# Changing an antibody Fv against an S1 RNA binding family protein

The target was an S1 RNA binding family protein from Amycolatopsis thermoflava.

Target sequence: MSQYQVSQAVWRDFLAQHADGGVIAATVTRVLPFGALVELPPGVPGLLSRPAWTAEAEAGERVEVRIASLDVENRRVSVVPA

Starting Fv: VH: EVQLQESGAELMKPGASVKISCKATGYTITDAAMEWIKQRPGHSLEWIGEIKPRKGKTYYNEKVKGKVTFTADASSNTAYMQLSSLTSEDSAVYYCARREATISYWGQGTTLTVSS VL: DIELTQSPATLSVTPGDSVSLSCRASQSVGANLHWYQQKSHESPRLLIKYAKQLMSGIPSRFSGSGSGTDFTLSINSVETEDFGVYFCQQTFPYSVTFGGGTKLDIK

The two are predicted to dock like this:
């Protein structure tokens, strides 16, 4: 069960890499009815919730996002379009 | 399990055209981008470009402009690369590869030999 | 165009040695640098994504470091199964380039 999270090392690297905030080039990994799952460097999962981008999203698409919130316990984030 | 099966080796003459296929099993090709990569003997890997099969959107390396065309057929779960106006410089192994964020799955390669 | 320069071109080692393979980008790619292994007569295999993240099933003797322009793939205590060619790849953001490769010969 815990094997579905990124490692603590990946999570810490992610936090250090994006400490200053800013725009992140993420990749859509799966399209959902009301959002998209994305992967942010260095491999952290994110959810791009119900913005206009989900109607245009395609798996493999690069999208520019900003982190909206952190889910520290599950080592994942929510994101919004940049 | 994900597998990419490419079409068999091709022996072609200069000036001809060839179409290499890449059939996917274990996933639906509209769920990821499909990359195409060239490798000449003794050389590095050269990115040719990609297709996003859901809408057919393509990106091509500028160095192959006008040489290559990508297509995809969702009903057969197969991607294609057509090379035109073949020269000896096109002799190489050609890989298709599945990309989500990174490339994790590669076809076995198609050897193309162009000789006069 | 972003160019990736790998060094050395060839590296001959004895099993048990530790090695470092270099990849330098002509401009910053952030963490968008990935490492592949290609054994003789095989397709490439992804070892490390985003400079540092080891892929599932890859032995822990492999590691990656670096960001921006200077990247290193390290192999601690090389085994005979590790020989082959190692490629770096950048993916920032619509540009895709592979390095020229480092051939690891095992003696």
């Amino acid at each position: 069960m815990s094997q579905y999270q990124v490692s603590q090392a990946v999570w810490r690297d992610f936090l250090a890499q994006h400490a200053d905030g800013g725009v992140i080039a993420a990749t859509v990994t799966r399209v959902l009815p009301f959002g998209a799952l994305v992967e942010l460097p260095p491999g952290v999962p994110g959810l791009l919730s119900r913005p206009a981008w989900t109607a245009e999203a395609e798996a493999g698409e690069r999208v520019e996002v900003r982190i909206a919130s952190l889910d520290v316990e599950n080592r994942r984030v929510s994101v919004v379009p940049a | 399990e994900v597998q990419l099966q490419e079409s068999g080796a091709e022996l072609m003459k200069p000036g001809a055209s060839v179409k290499i296929s890449c059939k996917a099993t274990g996933y639906t090709i509209t769920d990821a981008a499909m990359e195409w990569i060239k490798q000449r003997p003794g050389h590095s890997l050269e990115w040719i470009g990609e297709i996003k099969p859901r809408k057919g959107k393509t990106y091509y390396n500028e160095k192959v402009k006008g040489k290559v065309t990508f297509t995809a057929d969702a009903s057969s779960n197969t991607a294609y690369m057509q090379l035109s106006s073949l020269t000896s410089e096109d002799s190489a192994v050609y890989y298709c590869a599945r990309r989500e964020a990174t490339i994790s799955y590669w076809g076995q390669g198609t050897t193309l030999t162009v000789s006069s | 165009d972003i160019e990736l320069t790998q060094s050395p071109a060839t590296l001959s080692v004895t099993p048990g040695d530790s090695v470092s393979l270099s990849c330098r980008a002509s401009q910053s790619v952030g963490a968008n640098l990935h490492w592949y292994q290609q054994k003789s007569h095989e397709s490439p295999r992804l070892l490390i994504k985003y400079a540092k993240q080891l892929m599932s099933g890859i032995p822990s003797r492999f590691s990656g470091s670096g960001s921006g322009t200077d990247f290193t793939l390290s192999i601690n205590s090389v085994e005979t199964e590790d020989f082959g060619v190692y490629f770096c790849q950048q993916t920032f953001p619509y540009s895709v380039t592979f390095g020229g490769g480092t051939k690891l010969d095992i003696k």

The binding outcomes and structures described here all came from computation, not measurement. Numbering is sequential along each chain; binder residues carry the label VH or VL, and unlabelled residues are the target's.

## The site

VH faced an acidic target loop, with VH Lys52 against Glu58, Gly60 and Glu61, and VH Arg99 hydrogen bonded to the Gly60 backbone. VL Tyr50 hydrogen bonded to Glu39, on a strand, and lay across Pro41, Pro42 and Gly43. VL Lys52 formed a salt bridge with Asp13, on a helix.

Each candidate was compared with the parent sequence, meaning the best design up to that point.

## VH Pro53 to Tyr, VL Tyr50 to Gly

For binding, tyrosine in place of VH Pro53 with glycine in place of VL Tyr50 was predicted to be highly detrimental. The proline, in CDR-H2, had only grazed Glu58. No reliable pose emerged, but glycine removed the CDR-L2 ring that had covered Pro41 and Pro42, a plausible cost.

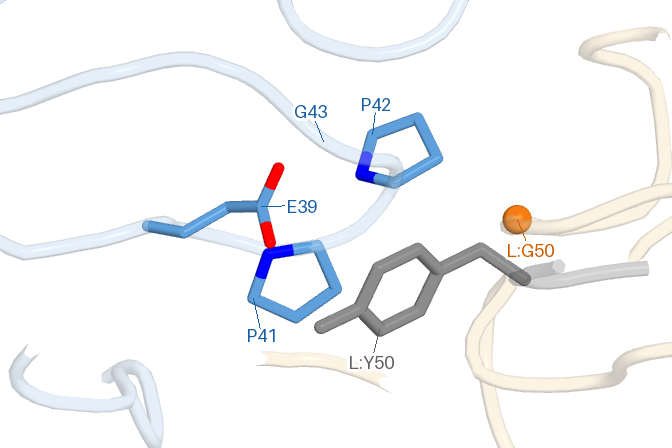
Glycine in place of VL Tyr50 near Glu39 and Pro42, with the old side chain gray, the new residue orange and target residues blue. Throughout, dashed lines are the polar contacts of just the one model drawn; the text goes by what most predictions agree on, which may be fewer bonds.

## VH Thr30 to Ile, VH Ala33 to Glu, VL Gln53 to Arg

With isoleucine in place of VH Thr30, glutamate in place of VH Ala33 and arginine in place of VL Gln53, the candidate fell far below the parent sequence in predicted binding. Previously, VH Thr30 had lacked steady contact, VH Ala33 had brushed Ala59 and Gly60, and VL Gln53 had rested on Val10. The new pose was uncertain, though the acidic loop may have repelled glutamate.

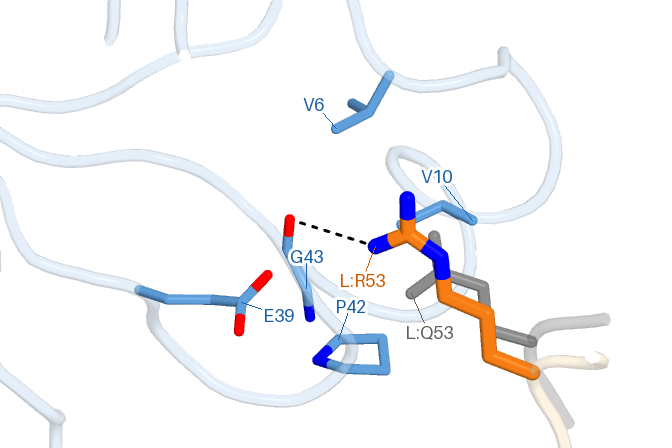
Arginine in place of VL Gln53, with Val10 and Pro42.

## VH Pro53 to Asn, VL Tyr50 to Gln

With asparagine in place of VH Pro53 and glutamine in place of VL Tyr50, predicted binding weakened sharply. The candidate could not be placed reliably. Glutamine can donate a hydrogen bond, as tyrosine had to Glu39, but offers the target's prolines no aromatic face.

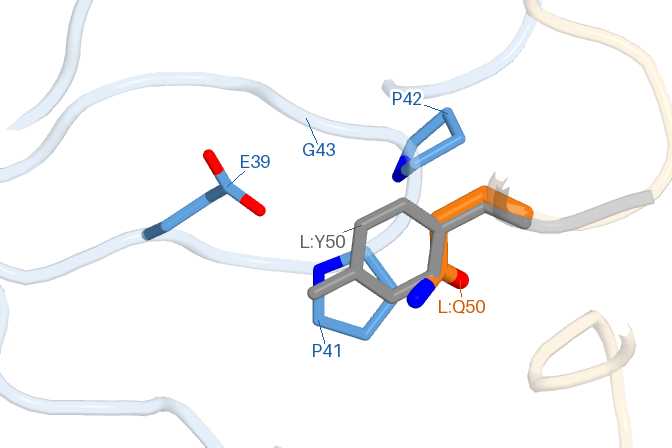
Glutamine in place of VL Tyr50, laid onto the earlier pose beside Glu39 and Pro41.

## VH Lys52 to Trp, VH Arg99 to Leu

After tryptophan was put in place of VH Lys52 and leucine in place of VH Arg99, modelled binding was severely impaired. Both original residues had touched Gly60, and the new contacts were unresolved. Tryptophan may have crowded the loop, while leucine's side chain cannot hydrogen bond.

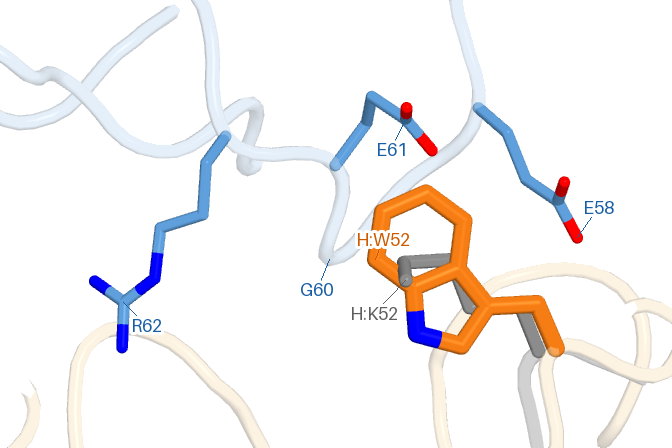
Tryptophan in place of VH Lys52, overlaid on the earlier pose near Glu58, Gly60 and Glu61.

## VH Ala33 to Tyr, VH Arg99 to Ser

Tyrosine in place of VH Ala33 and serine in place of VH Arg99 greatly decreased predicted affinity. No dependable pose was found. Serine was probably too short to reach Gly60 from CDR-H3, and tyrosine may have been too bulky for alanine's space.

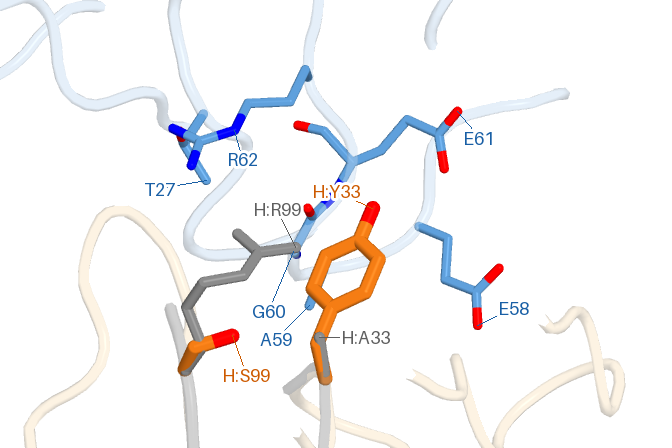
Serine in place of VH Arg99 and tyrosine in place of VH Ala33, laid onto the earlier pose near Ala59, Gly60 and Arg62.

## VH Asp31 to Arg, VL Tyr50 to Phe

Arginine in place of VH Asp31 with phenylalanine in place of VL Tyr50 was very harmful to computed binding. The aspartate had scarcely met Ala59. Phenylalanine kept the ring but lacked the hydroxyl for Glu39, which may have mattered, although the second change and an uncertain pose left this open.

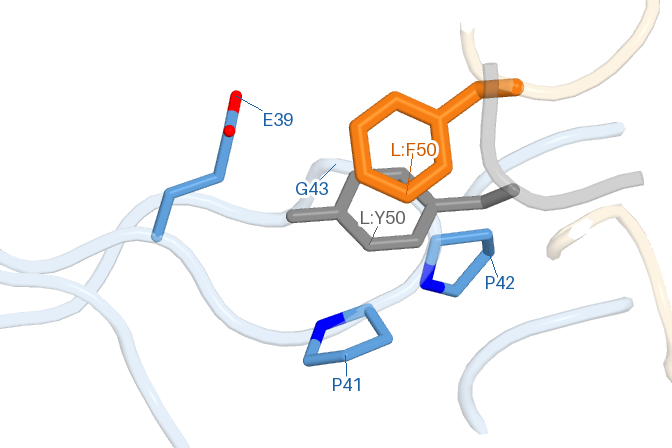
Phenylalanine in place of VL Tyr50, with Glu39, Pro41 and Pro42.

## VH Lys52 to Asn, VH Arg99 to Glu, VL Ala31 to Gln

Carrying asparagine in place of VH Lys52, glutamate in place of VH Arg99 and glutamine in place of VL Ala31, the candidate was predicted to underperform the parent sequence badly. Its pose was unresolved. VL Ala31 had only skimmed Gln17, whereas both VH residues had held the acidic loop. Glutamate removed a positive charge near Arg62, but could not donate a hydrogen bond to Gly60.

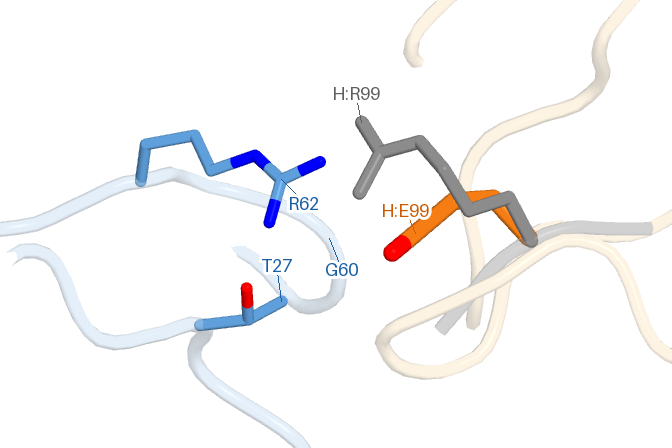
Glutamate in place of VH Arg99, overlaid on the earlier pose near Gly60 and Arg62.

## VH Ala33 to Gly, VL Thr91 to Ala

With glycine in place of VH Ala33 and alanine in place of VL Thr91, predicted binding fell steeply. No trustworthy pose emerged, and the faint earlier contacts, including threonine's with Arg62, did not explain the loss. Glycine may have loosened CDR-H1.

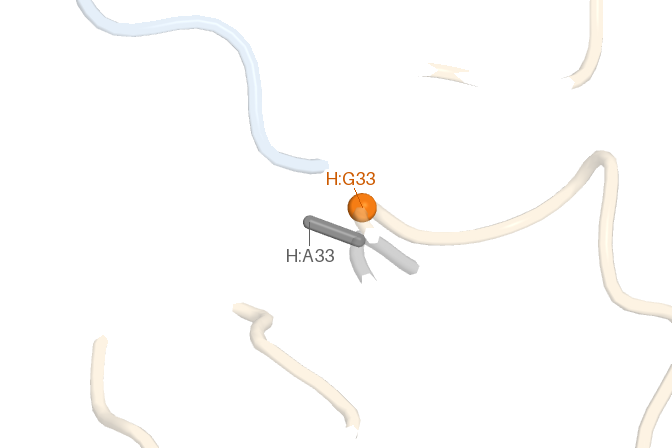
Glycine in place of VH Ala33, with no target residue near enough to draw.

## VL Ala31 to Leu, VL Val96 to Leu

After leucine was put in place of both VL Ala31 and VL Val96, the modelled complex showed greatly improved binding. VL Leu31, in CDR-L1, reached Pro42, suggesting useful nonpolar packing, while VL position 96 had no steady contact before or after. Elsewhere, VH Arg54 and VL Gln53 gained hydrogen bonds to the backbones of Ala57 and Pro42 respectively, VH Lys55 settled against Glu58, and VL Lys49 lost its salt bridge to Glu39. This candidate became the parent sequence.

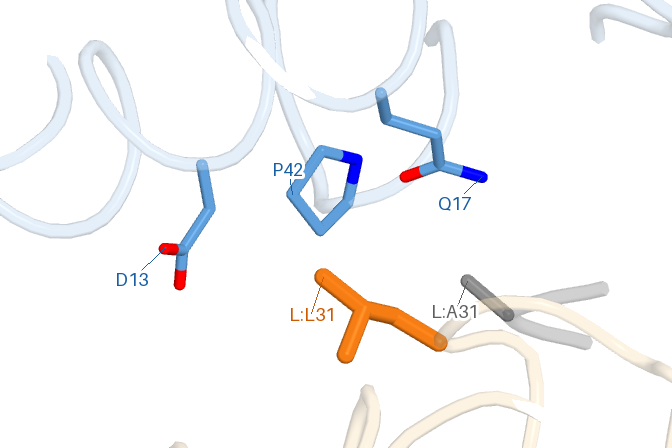
Leucine in place of VL Ala31, with Asp13, Gln17 and Pro42.

## VL Tyr50 to His, VL Gln53 to Arg

Histidine in place of VL Tyr50 and arginine in place of VL Gln53 sharply lowered expected affinity. Arginine kept glutamine's contacts with Val10 and Pro42. Histidine still covered the prolines and hydrogen bonded to the Pro42 backbone, but lost Glu39, perhaps through its shorter reach. VL Lys49 regained Glu39, yet VH Ala101 parted from that residue, VL Asn32 from Pro41, and VL Lys52 from Asp13.

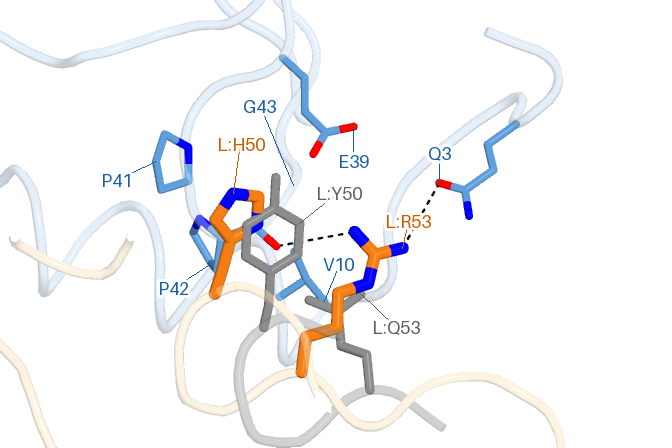
Histidine in place of VL Tyr50 and arginine in place of VL Gln53, with Val10, Glu39 and Pro42.

## VH Glu100 to Asp, VL Tyr50 to Asn

Aspartate in place of VH Glu100 with asparagine in place of VL Tyr50 was strongly detrimental to predicted binding. The glutamate had merely brushed Thr27. The pose was uncertain, but asparagine was probably too small to span Glu39 and the prolines.

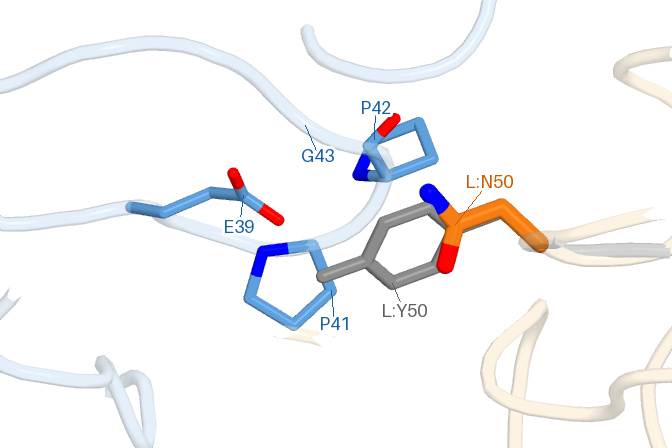
Asparagine in place of VL Tyr50, laid onto the earlier pose beside Glu39 and Pro42.

## VL Lys52 to Leu, VL Thr91 to Tyr

Given leucine in place of VL Lys52 and tyrosine in place of VL Thr91, the candidate trailed far behind the parent sequence in computed binding. It had no reliable pose. Leucine could not keep the Asp13 salt bridge, and tyrosine may have crowded Arg62, which threonine had just grazed.

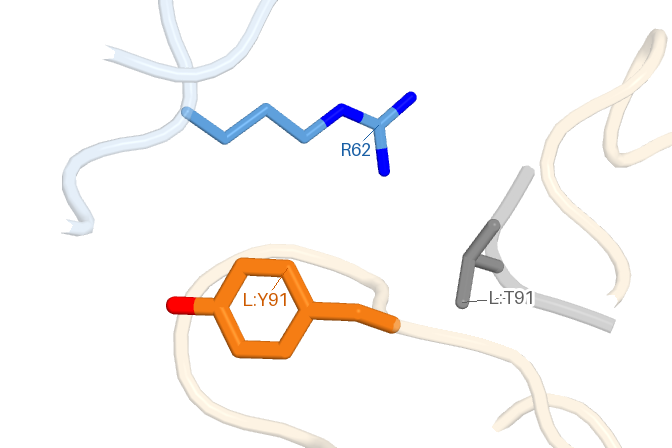
Tyrosine in place of VL Thr91, with Arg62.

## VH Lys52 to Leu, VL Phe92 to Asn

With leucine in place of VH Lys52 and asparagine in place of VL Phe92, predicted binding improved. Leucine lay against Glu58, Gly60 and Glu61 as lysine had, suggesting that this spot needed aliphatic packing more than charge. VL position 92 made no steady contact either way, so the contacts did not explain the gain. Both changes entered the parent sequence.

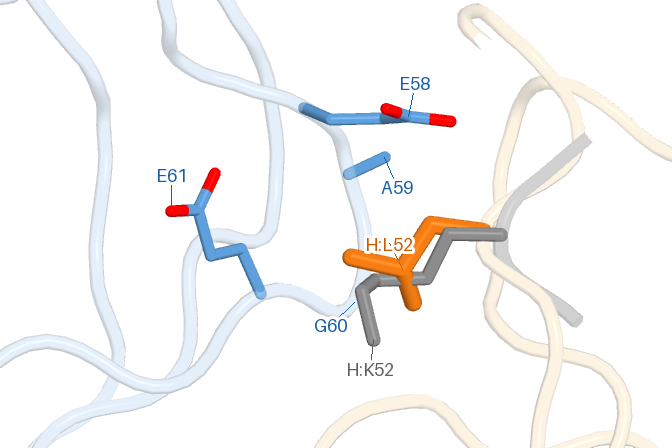
Leucine in place of VH Lys52, with Glu58, Gly60 and Glu61.

## VL Thr91 to Ala, VL Pro93 to Ser, VL Tyr94 to Lys

Once alanine stood in place of VL Thr91, serine in place of VL Pro93 and lysine in place of VL Tyr94, the complex showed better predicted binding. In the parent sequence, these CDR-L3 residues had touched Arg62 only lightly. Now VL Ser93 and VL Lys94 hydrogen bonded to it through their backbones, VL Leu96 packed against it, and VL Ala91 grazed Ala25. Removing proline may have let the loop reshape, though no change was tested alone. All were carried forward.

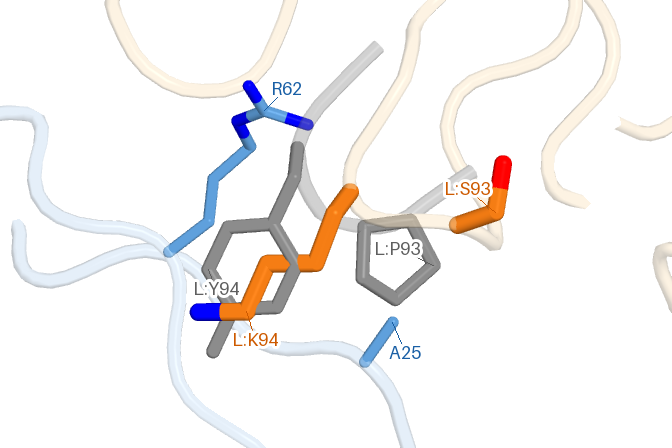
Lysine in place of VL Tyr94 and serine in place of VL Pro93, with Ala25 and Arg62.

## VL Leu31 to Ile, VL Tyr50 to Pro

Isoleucine in place of VL Leu31 and proline in place of VL Tyr50 greatly reduced modelled affinity. Leucine had by then rested on Asp13, Gln17 and Pro42, and isoleucine traded Asp13 for Pro41. Proline lost the Glu39 hydrogen bond and kept only a faint touch on Pro42, probably the larger cost.

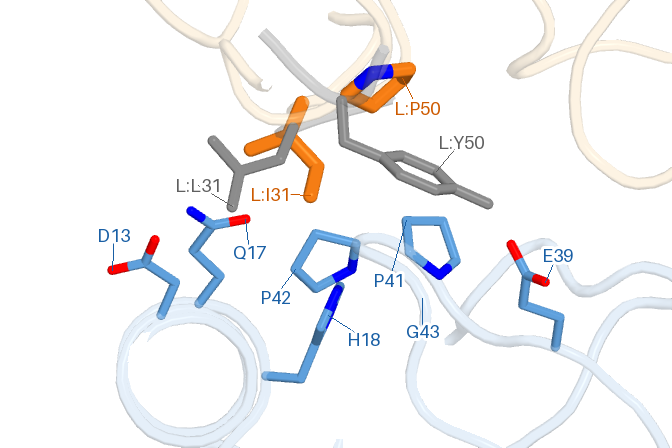
Isoleucine in place of VL Leu31 and proline in place of VL Tyr50, with Gln17, Glu39 and Pro42.

## The best design

The best design carried VH Leu52 with VL Leu31, Ala91, Asn92, Ser93, Lys94 and Leu96, and was predicted, with a confident interface, to bind far better than the start.

Final Fv: VH: EVQLQESGAELMKPGASVKISCKATGYTITDAAMEWIKQRPGHSLEWIGEILPRKGKTYYNEKVKGKVTFTADASSNTAYMQLSSLTSEDSAVYYCARREATISYWGQGTTLTVSS VL: DIELTQSPATLSVTPGDSVSLSCRASQSVGLNLHWYQQKSHESPRLLIKYAKQLMSGIPSRFSGSGSGTDFTLSINSVETEDFGVYFCQQANSKSLTFGGGTKLDIK

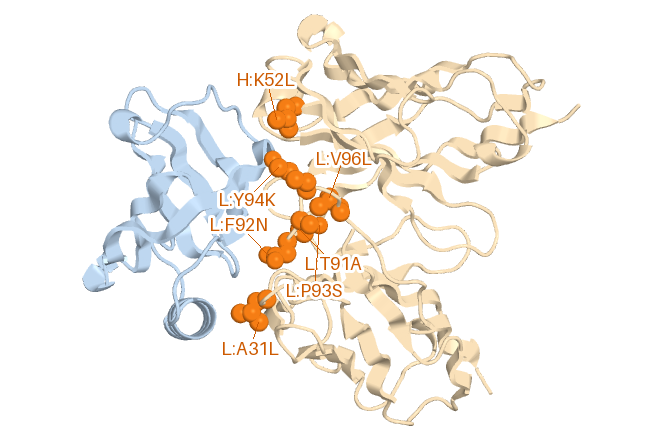
The final complex, with the target pale blue, the binder pale orange and the changed side chains as orange spheres.

## What this target wants from a binder

The predictions favored tyrosine at VL position 50, offering a hydroxyl to Glu39 and a ring to Pro41 and Pro42. Around it, they favored leucine at VL 31 for packing, lysine at VL 52 for Asp13, and a CDR-L3 backbone able to hydrogen bond to Arg62.

Along the acidic loop, they favored leucine at VH 52 and arginine at VH 99 for the Gly60 backbone. Complementary charges completed the final interface: VH Lys55 with Glu56, VH Lys57 with Glu61, and VH Glu50 with Arg62.

The predictions argued against replacing VL Tyr50, VH Arg99 or the small VH Ala33, since every candidate that did so fared far worse. Each of those candidates carried other changes too, so these preferences remain inferences.